# Mutations in a nanobody designed against DhaL

The target is bacterial DhaL, the ADP-binding subunit of dihydroxyacetone kinase.

Target sequence: MITKSHLIEWLRACDAIYTENKTYLTQLDTAIGDADHGNNMHRGFRKVGEQLDSLADKDIGALLKAVAMTLISTVGGASGPLYGTFFLQAAGKASGLNELNAAQMADVLEAGIGGIKMRGKASAGDKTMLDAFIPALEAFRTTPDDLQTALNNAADAAEKGAEDTIPLIARKGRASYLGERSRGHKDPGATSAAMMLRELAKAAEGDA

Starting nanobody, numbered sequentially rather than by an antibody scheme: EVQLVESGGGLVQAGGSLRLSCVASGITISNLEMAWYRQPPGNERDWVATIARLGTYYADSVKGRFTVSRDNAKNTLYLQMNSLEPEDTATYYCWDVYSMIWGQGTLVTVSS

Predicted structure:
Amino acid sequence: MITKSHLIEWLRACDAIYTENKTYLTQLDTAIGDADHGNNMHRGFRKVGEQLDSLADKDIGALLKAVAMTLISTVGGASGPLYGTFFLQAAGKASGLNELNAAQMADVLEAGIGGIKMRGKASAGDKTMLDAFIPALEAFRTTPDDLQTALNNAADAAEKGAEDTIPLIARKGRASYLGERSRGHKDPGATSAAMMLRELAKAAEGDA
Amino acid sequence: EVQLVESGGGLVQAGGSLRLSCVASGITISNLEMAWYRQPPGNERDWVATIARLGTYYADSVKGRFTVSRDNAKNTLYLQMNSLEPEDTATYYCWDVYSMIWGQGTLVTVSS
């Protein structure tokens, strides 16, 4: 089971990992974007981290909704609305819950990914965060009876999906105006998504 | 201070081979995302190949002909270039995404 305590620990870890990787994510964004992805992720998840104590009594749906609202209001660029939509749609599948089994976690991920698809009008292969999230959901579902293995498989697939963006031409966002010059390194959004899923797998290993 | 030094360029006939080296200092390159780019005369810098933690990735124009690799003990990135074509003529640069450092480049000229 993934408990609310695991999810709170996860969100603290996201604050930490985006702080540590602020420069790296911004450098990835410099090549194909507006050089702000790392700064935006850091700012948004720092603000989330500041609010976690006040959210401790909320169910998982309410927790994820508060994260969504914070990211929408604090993260600039395209990443704010997309990650905000991810958390908002995920929240709708966790309303009233204080823990998630593997099937419920799959529903939460699927809803979040669906929201990004609708908002971004994007598909796998477009060089976006979906190139991490989509293979992660597919891998998550390969071990429906073993939640921790499913989370590790999802994180592994997300990391490979982010690397698989290296040869892609960006087909969405500002990077799409670069053509061939968008090839050569990982998409910053796919990279931040893979980091997020790795930290979820790590947090779920801990005692709740 | 991080430095990247490319070498191994030169004049080669079409169909020939070259191996480029990029020696790194001030940074350990194991598990880092490292890339080769090239700048043909009078043109923009183009991506050639990337070695990352989980795999290697190539531009379509070089797939099957070029291989990127590294030797962690020598802290060196390599580009093995086979079946060279005149269109491969360029200055080749290695690049490190973590420090955003370019090397000075090494010139490859492929004659007809």
């Amino acid at each position: 089971m993934i408990t609310k305590s695991h999810l709170i620990e996860w969100l603290r870890a996201c604050d930490a990992i985006y702080t540590e990787n602020k420069t790296y994510l911004t450098q990835l964004d410099t090549a194909i974007g507006d050089a702000d992805h790392g700064n935006n992720m850091h700012r948004g998840f720092r603000k989330v981290g500041e609010q976690l104590d006040s959210l401790a009594d909320k169910d998982i749906g309410a927790l994820l909704k508060a994260v969504a609202m914070t990211l929408i209001s604090t993260v600039g660029g395209a990443s704010g609305p997309l990650y905000g939509t991810f958390f908002l749609q995920a929240a709708g599948k966790a309303s009233g819950l204080n823990e998630l089994n593997a099937a419920q976690m799959a529903d939460v991920l699927e809803a979040g990914i669906g929201g990004i698809k609708m908002r971004g009008k994007a598909s796998a292969g477009d060089k976006t965060m979906l190139d991490a999230f989509i293979p992660a959901l597919e891998a998550f579902r390969t071990t429906p009876d073993d939640l921790q293995t499913a989370l590790n498989n999802a994180a592994d697939a997300a990391e490979k999906g982010a690397e698989d963006t290296i040869p892609l031409i960006a087909r969405k966002g500002r990077a799409s105006y670069l053509g061939e010059r968008s090839r050569g390194h990982k998409d910053p959004g796919a990279t931040s998504a893979a980091m997020m899923l790795r930290e979820l797998a790590k947090a779920a290993e801990g005692d709740a | 201070e991080v430095q990247l030094v490319e070498s191994g360029g030169g004049l080669v006939q079409a169909g020939g081979s070259l191996r480029l080296s990029c020696v790194a200092s001030g940074i350990t390159i194991s598990n880092l995302e490292m890339a080769w780019y090239r700048q043909p005369p009078g043109n923009e810098r183009d991506w050639v190949a990337t070695i990352a933690r989980l795999g290697t990735y190539y531009a379509d124009s070089v797939k099957g002909r070029f291989t990127v690799s590294r030797d962690n003990a020598k802290n060196t990135l390599y580009l093995q270039m086979n079946s060279l074509e005149p269109e491969d003529t360029a200055t080749y640069y290695c690049w490190d995404v973590y420090s955003m450092i370019w090397g000075q480049g090494t010139l490859v000229t492929v004659s007809s």

All structures and outcomes described here are computed predictions, not laboratory measurements.

(1) L54F is predicted to bind far worse than the starting design. In CDR2, phenylalanine keeps the contacts of leucine, lying against target E159, K160 and E163 with a backbone hydrogen bond to E163. Binder R53, however, now sits close to target R198. Repulsion between these positive charges may contribute, though the preserved contacts leave the size of the loss unexplained.

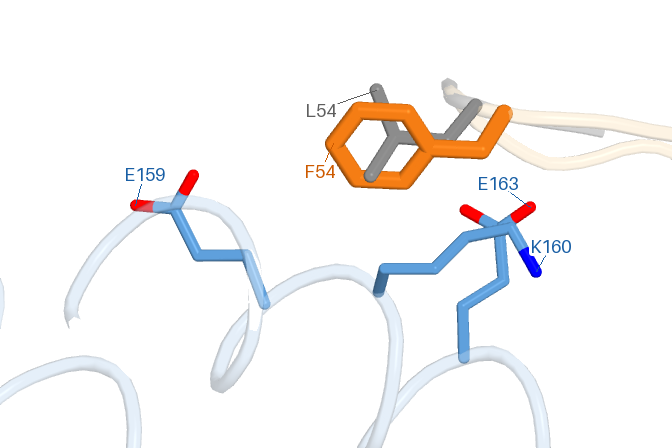
L54F beside target E159, K160 and E163, with the old side chain in gray, the new one in orange and target residues in blue. These views use one predicted model apiece and draw its polar contacts as dashes; the text goes by what most predictions agree on, which may be fewer bonds.

(2) With E33F, Y57H and Y98D together, predicted affinity falls sharply, and the model cannot place the binder reliably. Originally, E33 in CDR1 hydrogen-bonds to the backbone of target K186, Y57 in CDR2 hydrogen-bonds to target E163 and covers I166 and P167, and Y98 in CDR3 rests on target Y24. Any of the three mutations could be responsible.

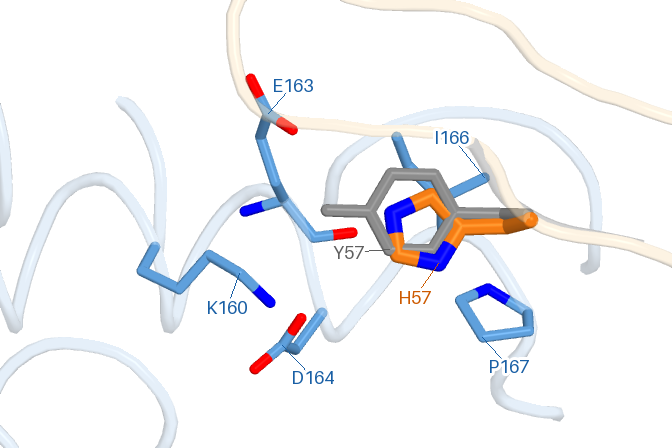
Y57H, superimposed on the earlier design's pose, near target E163, I166 and P167.

(3) The combination of T50Y, V97W and Y98V is expected to hurt binding. Tryptophan at 97 reaches target L28 and A31, where valine made only glancing contact, but the shorter side chain at 98 leaves target Y24. Tyrosine at 50 still touches target I166, yet lacks the threonine's hydrogen bond to the G184 backbone. Binder E33 gains a hydrogen bond to target Y24 while losing its packing against K186. The losses appear to outweigh the added hydrophobic contact.

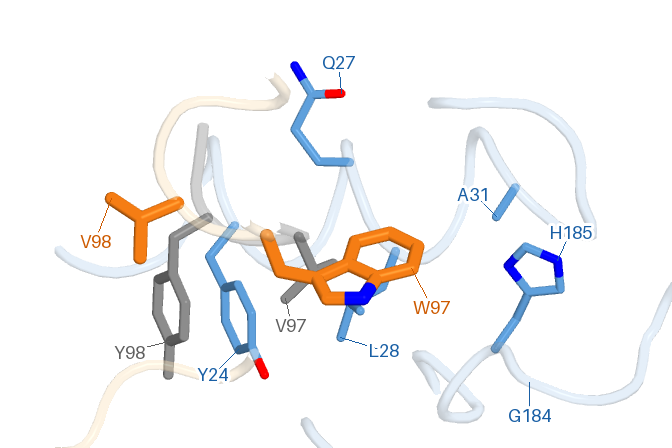
V97W and Y98V among target Y24, Q27, L28 and A31.

(4) A variant carrying T50H, A52R and G55N is expected to be a much weaker binder, and its position on the target is uncertain. All three mutations enlarge small CDR2 residues that lie close to the target: T50 against I166 and G184, and A52 and G55 against E163. Crowding is a plausible cause, even though arginine would seem to complement the nearby glutamate.

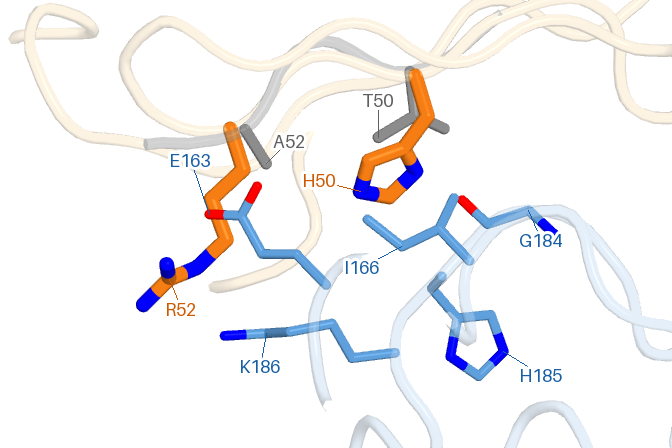
T50H and A52R, overlaid on the earlier pose, with target E163, I166 and G184.

(5) Y57W alone is predicted to impair binding severely. Tryptophan still covers target E163, I166 and P167 and adds D164, but the tyrosine's hydrogen bond to E163 disappears. The binder also shifts, separating its W47 from target I166 and breaking the backbone hydrogen bond from its G55 to target E163. This site seems to suit both the size of tyrosine and its hydroxyl group.

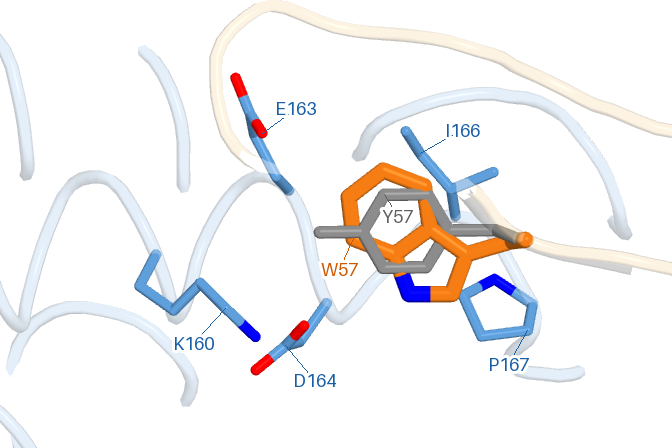
Y57W with target E163, D164, I166 and P167.

(6) With E33N, Y98M and M100Q, predicted affinity rises. Methionine at 98 stays against target Y24 and adds a backbone hydrogen bond to Q27. Glutamine at 100 preserves packing with target Q27 and T30, and its polar amide offers a way to make the new hydrogen bond to the Q27 backbone. Asparagine at 33 only grazes the target, and framework E44 loses its salt bridge to target R181. Better anchoring of CDR3 may account for the gain, although no mutation is isolated here. All three are carried forward in the best design so far.

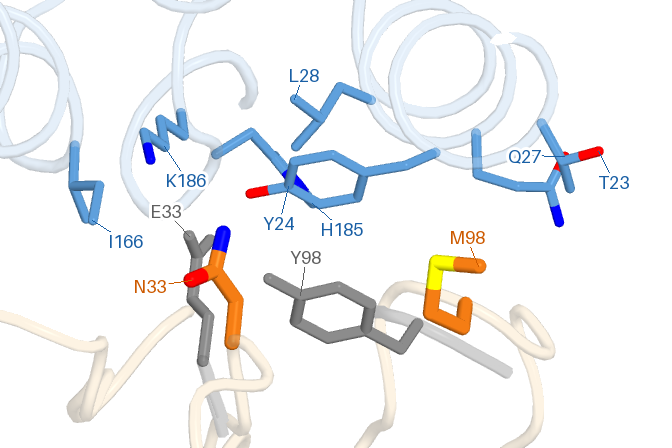
E33N and Y98M near target Y24, Q27, L28 and K186.

(7) T50N, Y57D and V97I together are predicted to bind far worse than the best design so far, with no dependable binding geometry. In that design, Y57 hydrogen-bonds to target K160 and E163, T50 to the target G184 backbone, and V97 touches target L28. Aspartate at 57 removes the ring and would bring negative charge near target E163 and D164, a likely liability, though the other mutations may share the blame.

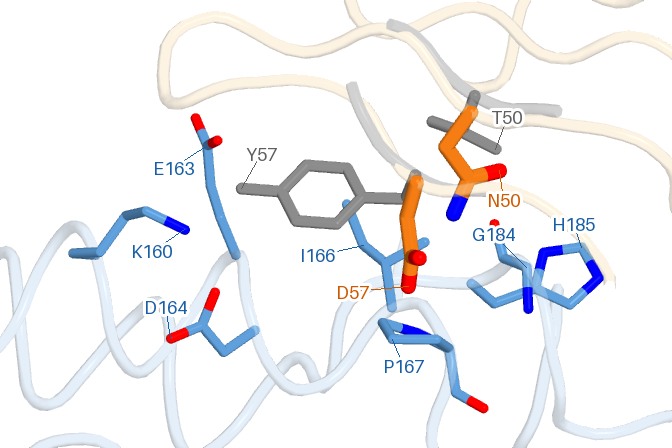
Y57D and T50N, placed on the earlier pose, with target E163, D164, I166 and G184.

(8) Predicted affinity drops steeply with N33W, L54D and Y57N, and the model settles on no clear complex. Tryptophan adds bulk where N33 only brushed target Y24, L28 and K186. The other mutations replace the leucine and tyrosine lying over target E163 with short polar residues, one of them acidic. Lost packing and charge repulsion are both possible explanations.

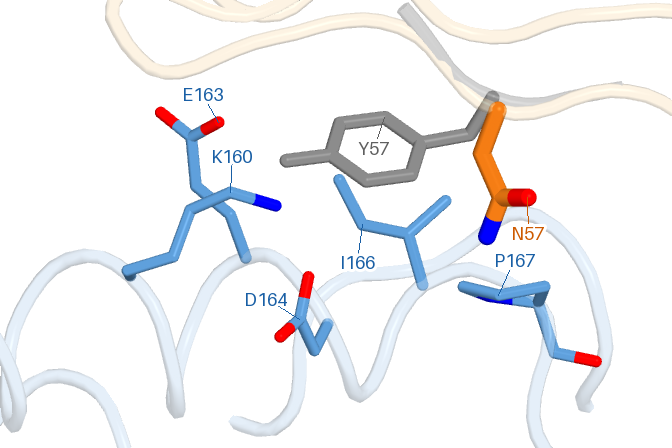
Y57N, superimposed on the earlier pose, near target K160, E163, I166 and P167.

(9) Q100T is expected to be a weaker binder. Glutamine lay along target Q27 and T30 and hydrogen-bonded to the Q27 backbone, whereas threonine makes no lasting contact. Binder T50 also loses its hydrogen bond to target G184, and the return of the salt bridge from binder E44 to target R181 does not compensate. Since methionine also reached this helix, length seems to matter at position 100, and polarity alone appears insufficient.

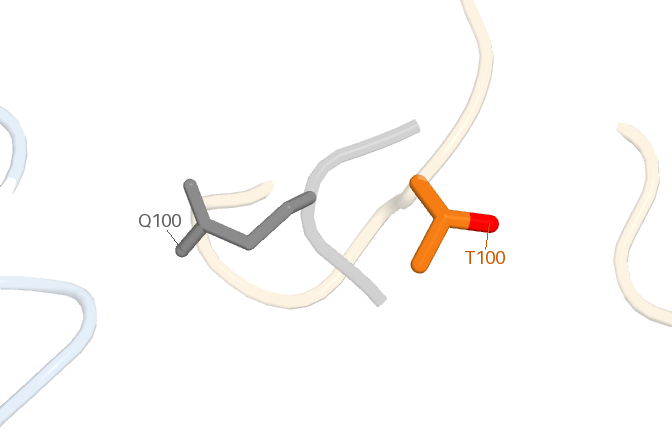
Q100T, with the old binder overlaid on the new pose and no target residue near enough to be drawn.

(10) Combining T50V, Y57H and Q100V is predicted to impair binding greatly, and the binder's placement becomes unreliable. Valine resembles threonine in shape but has no hydroxyl to offer the target G184 backbone. Histidine has less reach than tyrosine toward target K160 and E163, and valine at 100 is probably too short for target Q27. Hydrogen bonds across the interface are thus put at risk together.

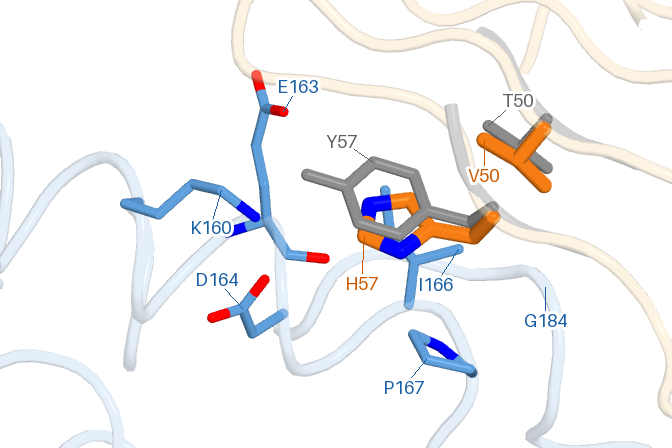
Y57H and T50V, laid over the earlier pose, with target E163, I166, P167 and G184.

(11) L54Y is predicted to bind much worse. Tyrosine retains the leucine's contacts and adds a hydrogen bond to target E159, while binder Y57 and Q100 gain bonds to target D164 and Q27. However, hydrogen bonds from binder T50, Y57 and M98 to target G184, K160 and Q27, respectively, are lost. As with phenylalanine, binder R53 approaches target R198, suggesting that an aromatic ring at 54 disturbs its surroundings even when it fits locally.

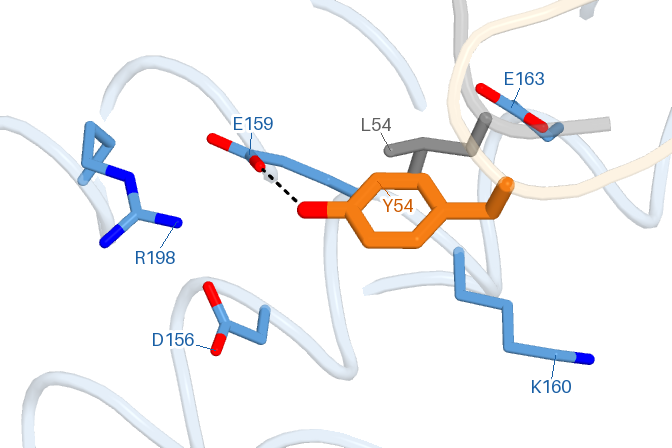
L54Y with target E159, K160, E163 and R198.

(12) L32Y is expected to help binding. The CDR1 leucine had no consistent contact with the target, whereas tyrosine rests against target Y24, and W95 in the binder's CDR3 now meets target A31. The larger ring probably extends the interface over an available aromatic surface, with no existing contact sacrificed. This mutation joins the best design so far.

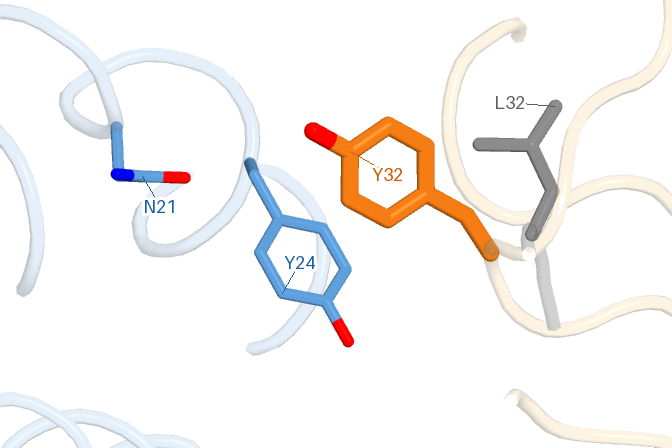
L32Y beside target N21 and Y24.

(13) N31V, N33E and M34T together are predicted to improve binding. Positions 31 and 34 stay away from the target before and after mutation. The restored glutamate at 33 replaces the asparagine's glancing contacts with a salt bridge to target K186, a hydrogen bond to Y24 and packing against both, although it lies near the like-charged E163. Its length and charge offer the most visible explanation, but indirect effects of the other mutations cannot be excluded. All three are retained.

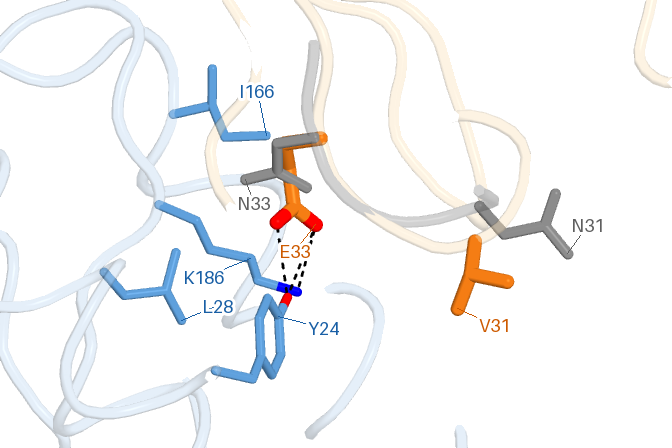
N33E and N31V with target Y24, L28, I166 and K186.

(14) With G55K, M98F and S99D, predicted affinity falls relative to the best design so far. Lysine at 55 keeps the backbone hydrogen bond to target E163 but forms no salt bridge. Phenylalanine at 98 reproduces the methionine's contacts with target T23, Y24 and Q27, and aspartate at 99, like serine, only skims Q27. Binder Y57 even gains a hydrogen bond to target D164, and binder E33 is no longer close to target E163. The contacts do not explain the decline.

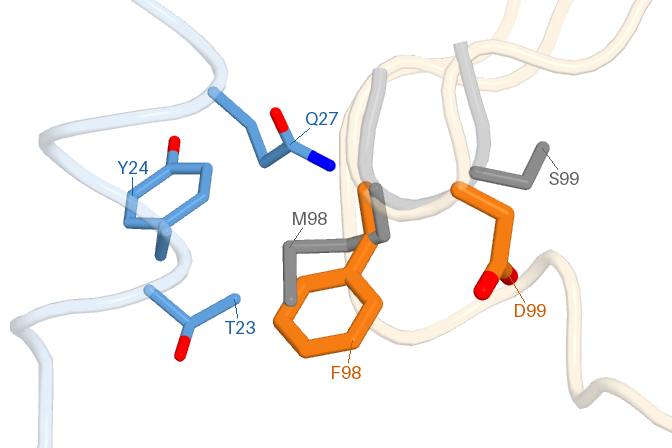
M98F and S99D near target T23, Y24 and Q27.

(15) The variant with E33P, R53P and Q100P is expected to be a far weaker binder, for which the model finds no convincing arrangement. It removes the side chains that paired with target K186 and E159 and reached target Q27. Proline also restricts the backbone and cannot donate a backbone hydrogen bond, which may matter at 53, where the main chain bonds to target E163.

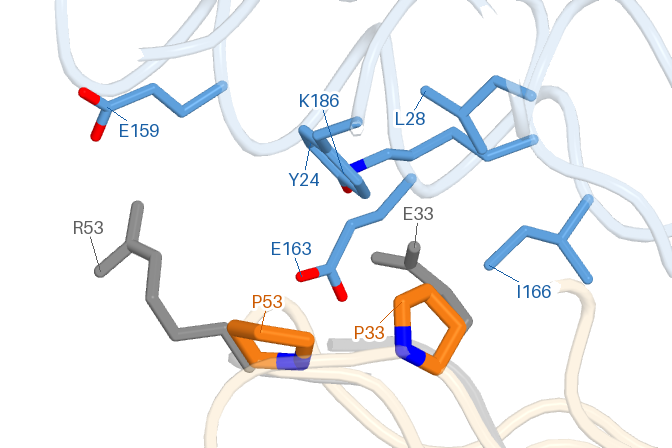
E33P and R53P, superimposed on the earlier pose, with target Y24, E159, E163 and K186.

(16) L54D, Y57R and V97N are together expected to hurt binding badly, leaving the complex poorly defined. Aspartate would face target E159 and E163, arginine replaces the ring covering target I166 and P167, and asparagine puts a polar group where valine met target Q27 and L28. Any attraction between the arginine and the target's acidic helix appears too little to offset the combined changes.

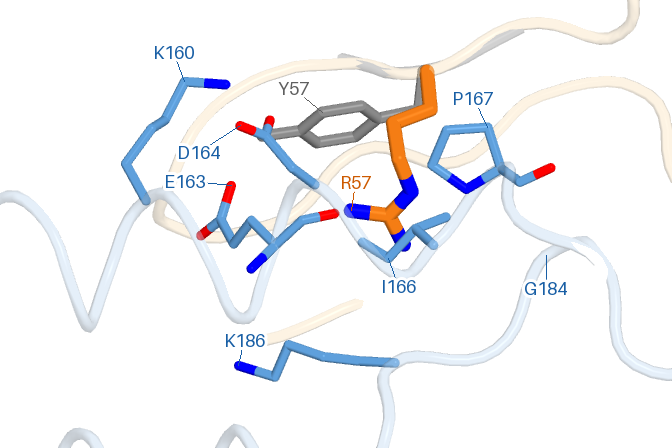
Y57R, overlaid on the earlier pose, near target E163, D164, I166 and P167.

(17) Predicted affinity falls a long way with E33L, T50Y and A52M, and no trustworthy placement emerges. Leucine cannot make the glutamate's salt bridge to target K186 or its hydrogen bond to Y24. Tyrosine and methionine add bulk where small residues fitted against target I166, G184 and E163. Lost polar contacts and crowding may both contribute.

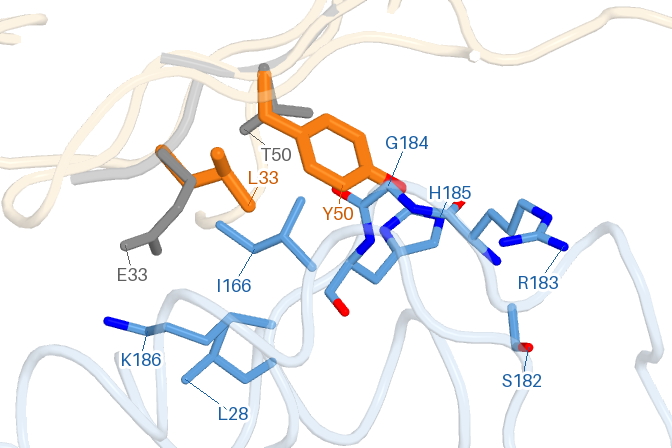
E33L and T50Y, placed on the earlier pose, with target I166, G184 and K186.

The best design overall is variant 13, which has a confidently modelled interface and is predicted to bind far better than the starting nanobody. It carries N31V, L32Y, M34T, Y98M and M100Q, with position 33 back at its original glutamate.

Final sequence: EVQLVESGGGLVQAGGSLRLSCVASGITISVYETAWYRQPPGNERDWVATIARLGTYYADSVKGRFTVSRDNAKNTLYLQMNSLEPEDTATYYCWDVMSQIWGQGTLVTVSS

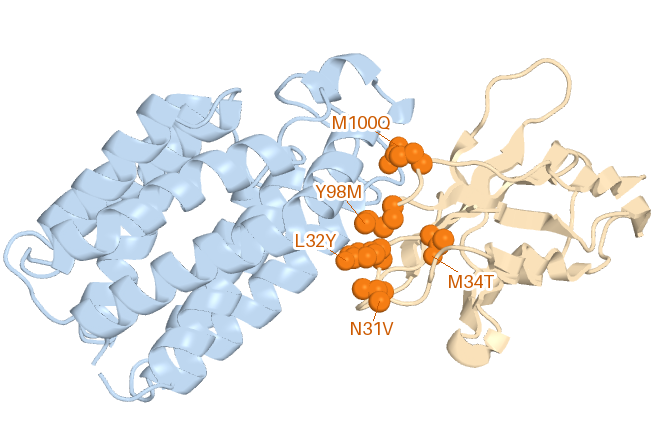
The final complex, with the target in pale blue, the binder in pale orange and side chains that differ from the start as orange spheres.

On the target helix around E163, the predictions favor the original CDR2. Binder R53 pairs with target E159, the backbone of binder residues 53 to 55 hydrogen-bonds to target E163, and leucine is preferred to phenylalanine or tyrosine at 54. Tyrosine at 57 supplies both a hydrogen bond to target E163 and a ring over I166 and P167. Small residues appear to suit positions 50 and 52, with T50 bonding to the target G184 backbone, although they were changed only in combinations. Binder W47 and Y37 complete the contact with the target loop from R183 to H185.

Around target Y24 and Q27, where the predicted gains arise, the favored binder has tyrosine at 32 against Y24 and glutamate at 33 bridging Y24 and K186. In its CDR3, W95 and V97 provide hydrophobic contact with target A31 and L28, methionine at 98 lies along target T23 and Y24, and a long polar glutamine at 100 reaches target Q27. The predictions argue against aromatic residues at 54, replacing Y57 and shortening residue 100. More tentatively, they disfavor bulk at 50 and 52, acidic CDR2 residues facing the acidic helix, and prolines at contact positions.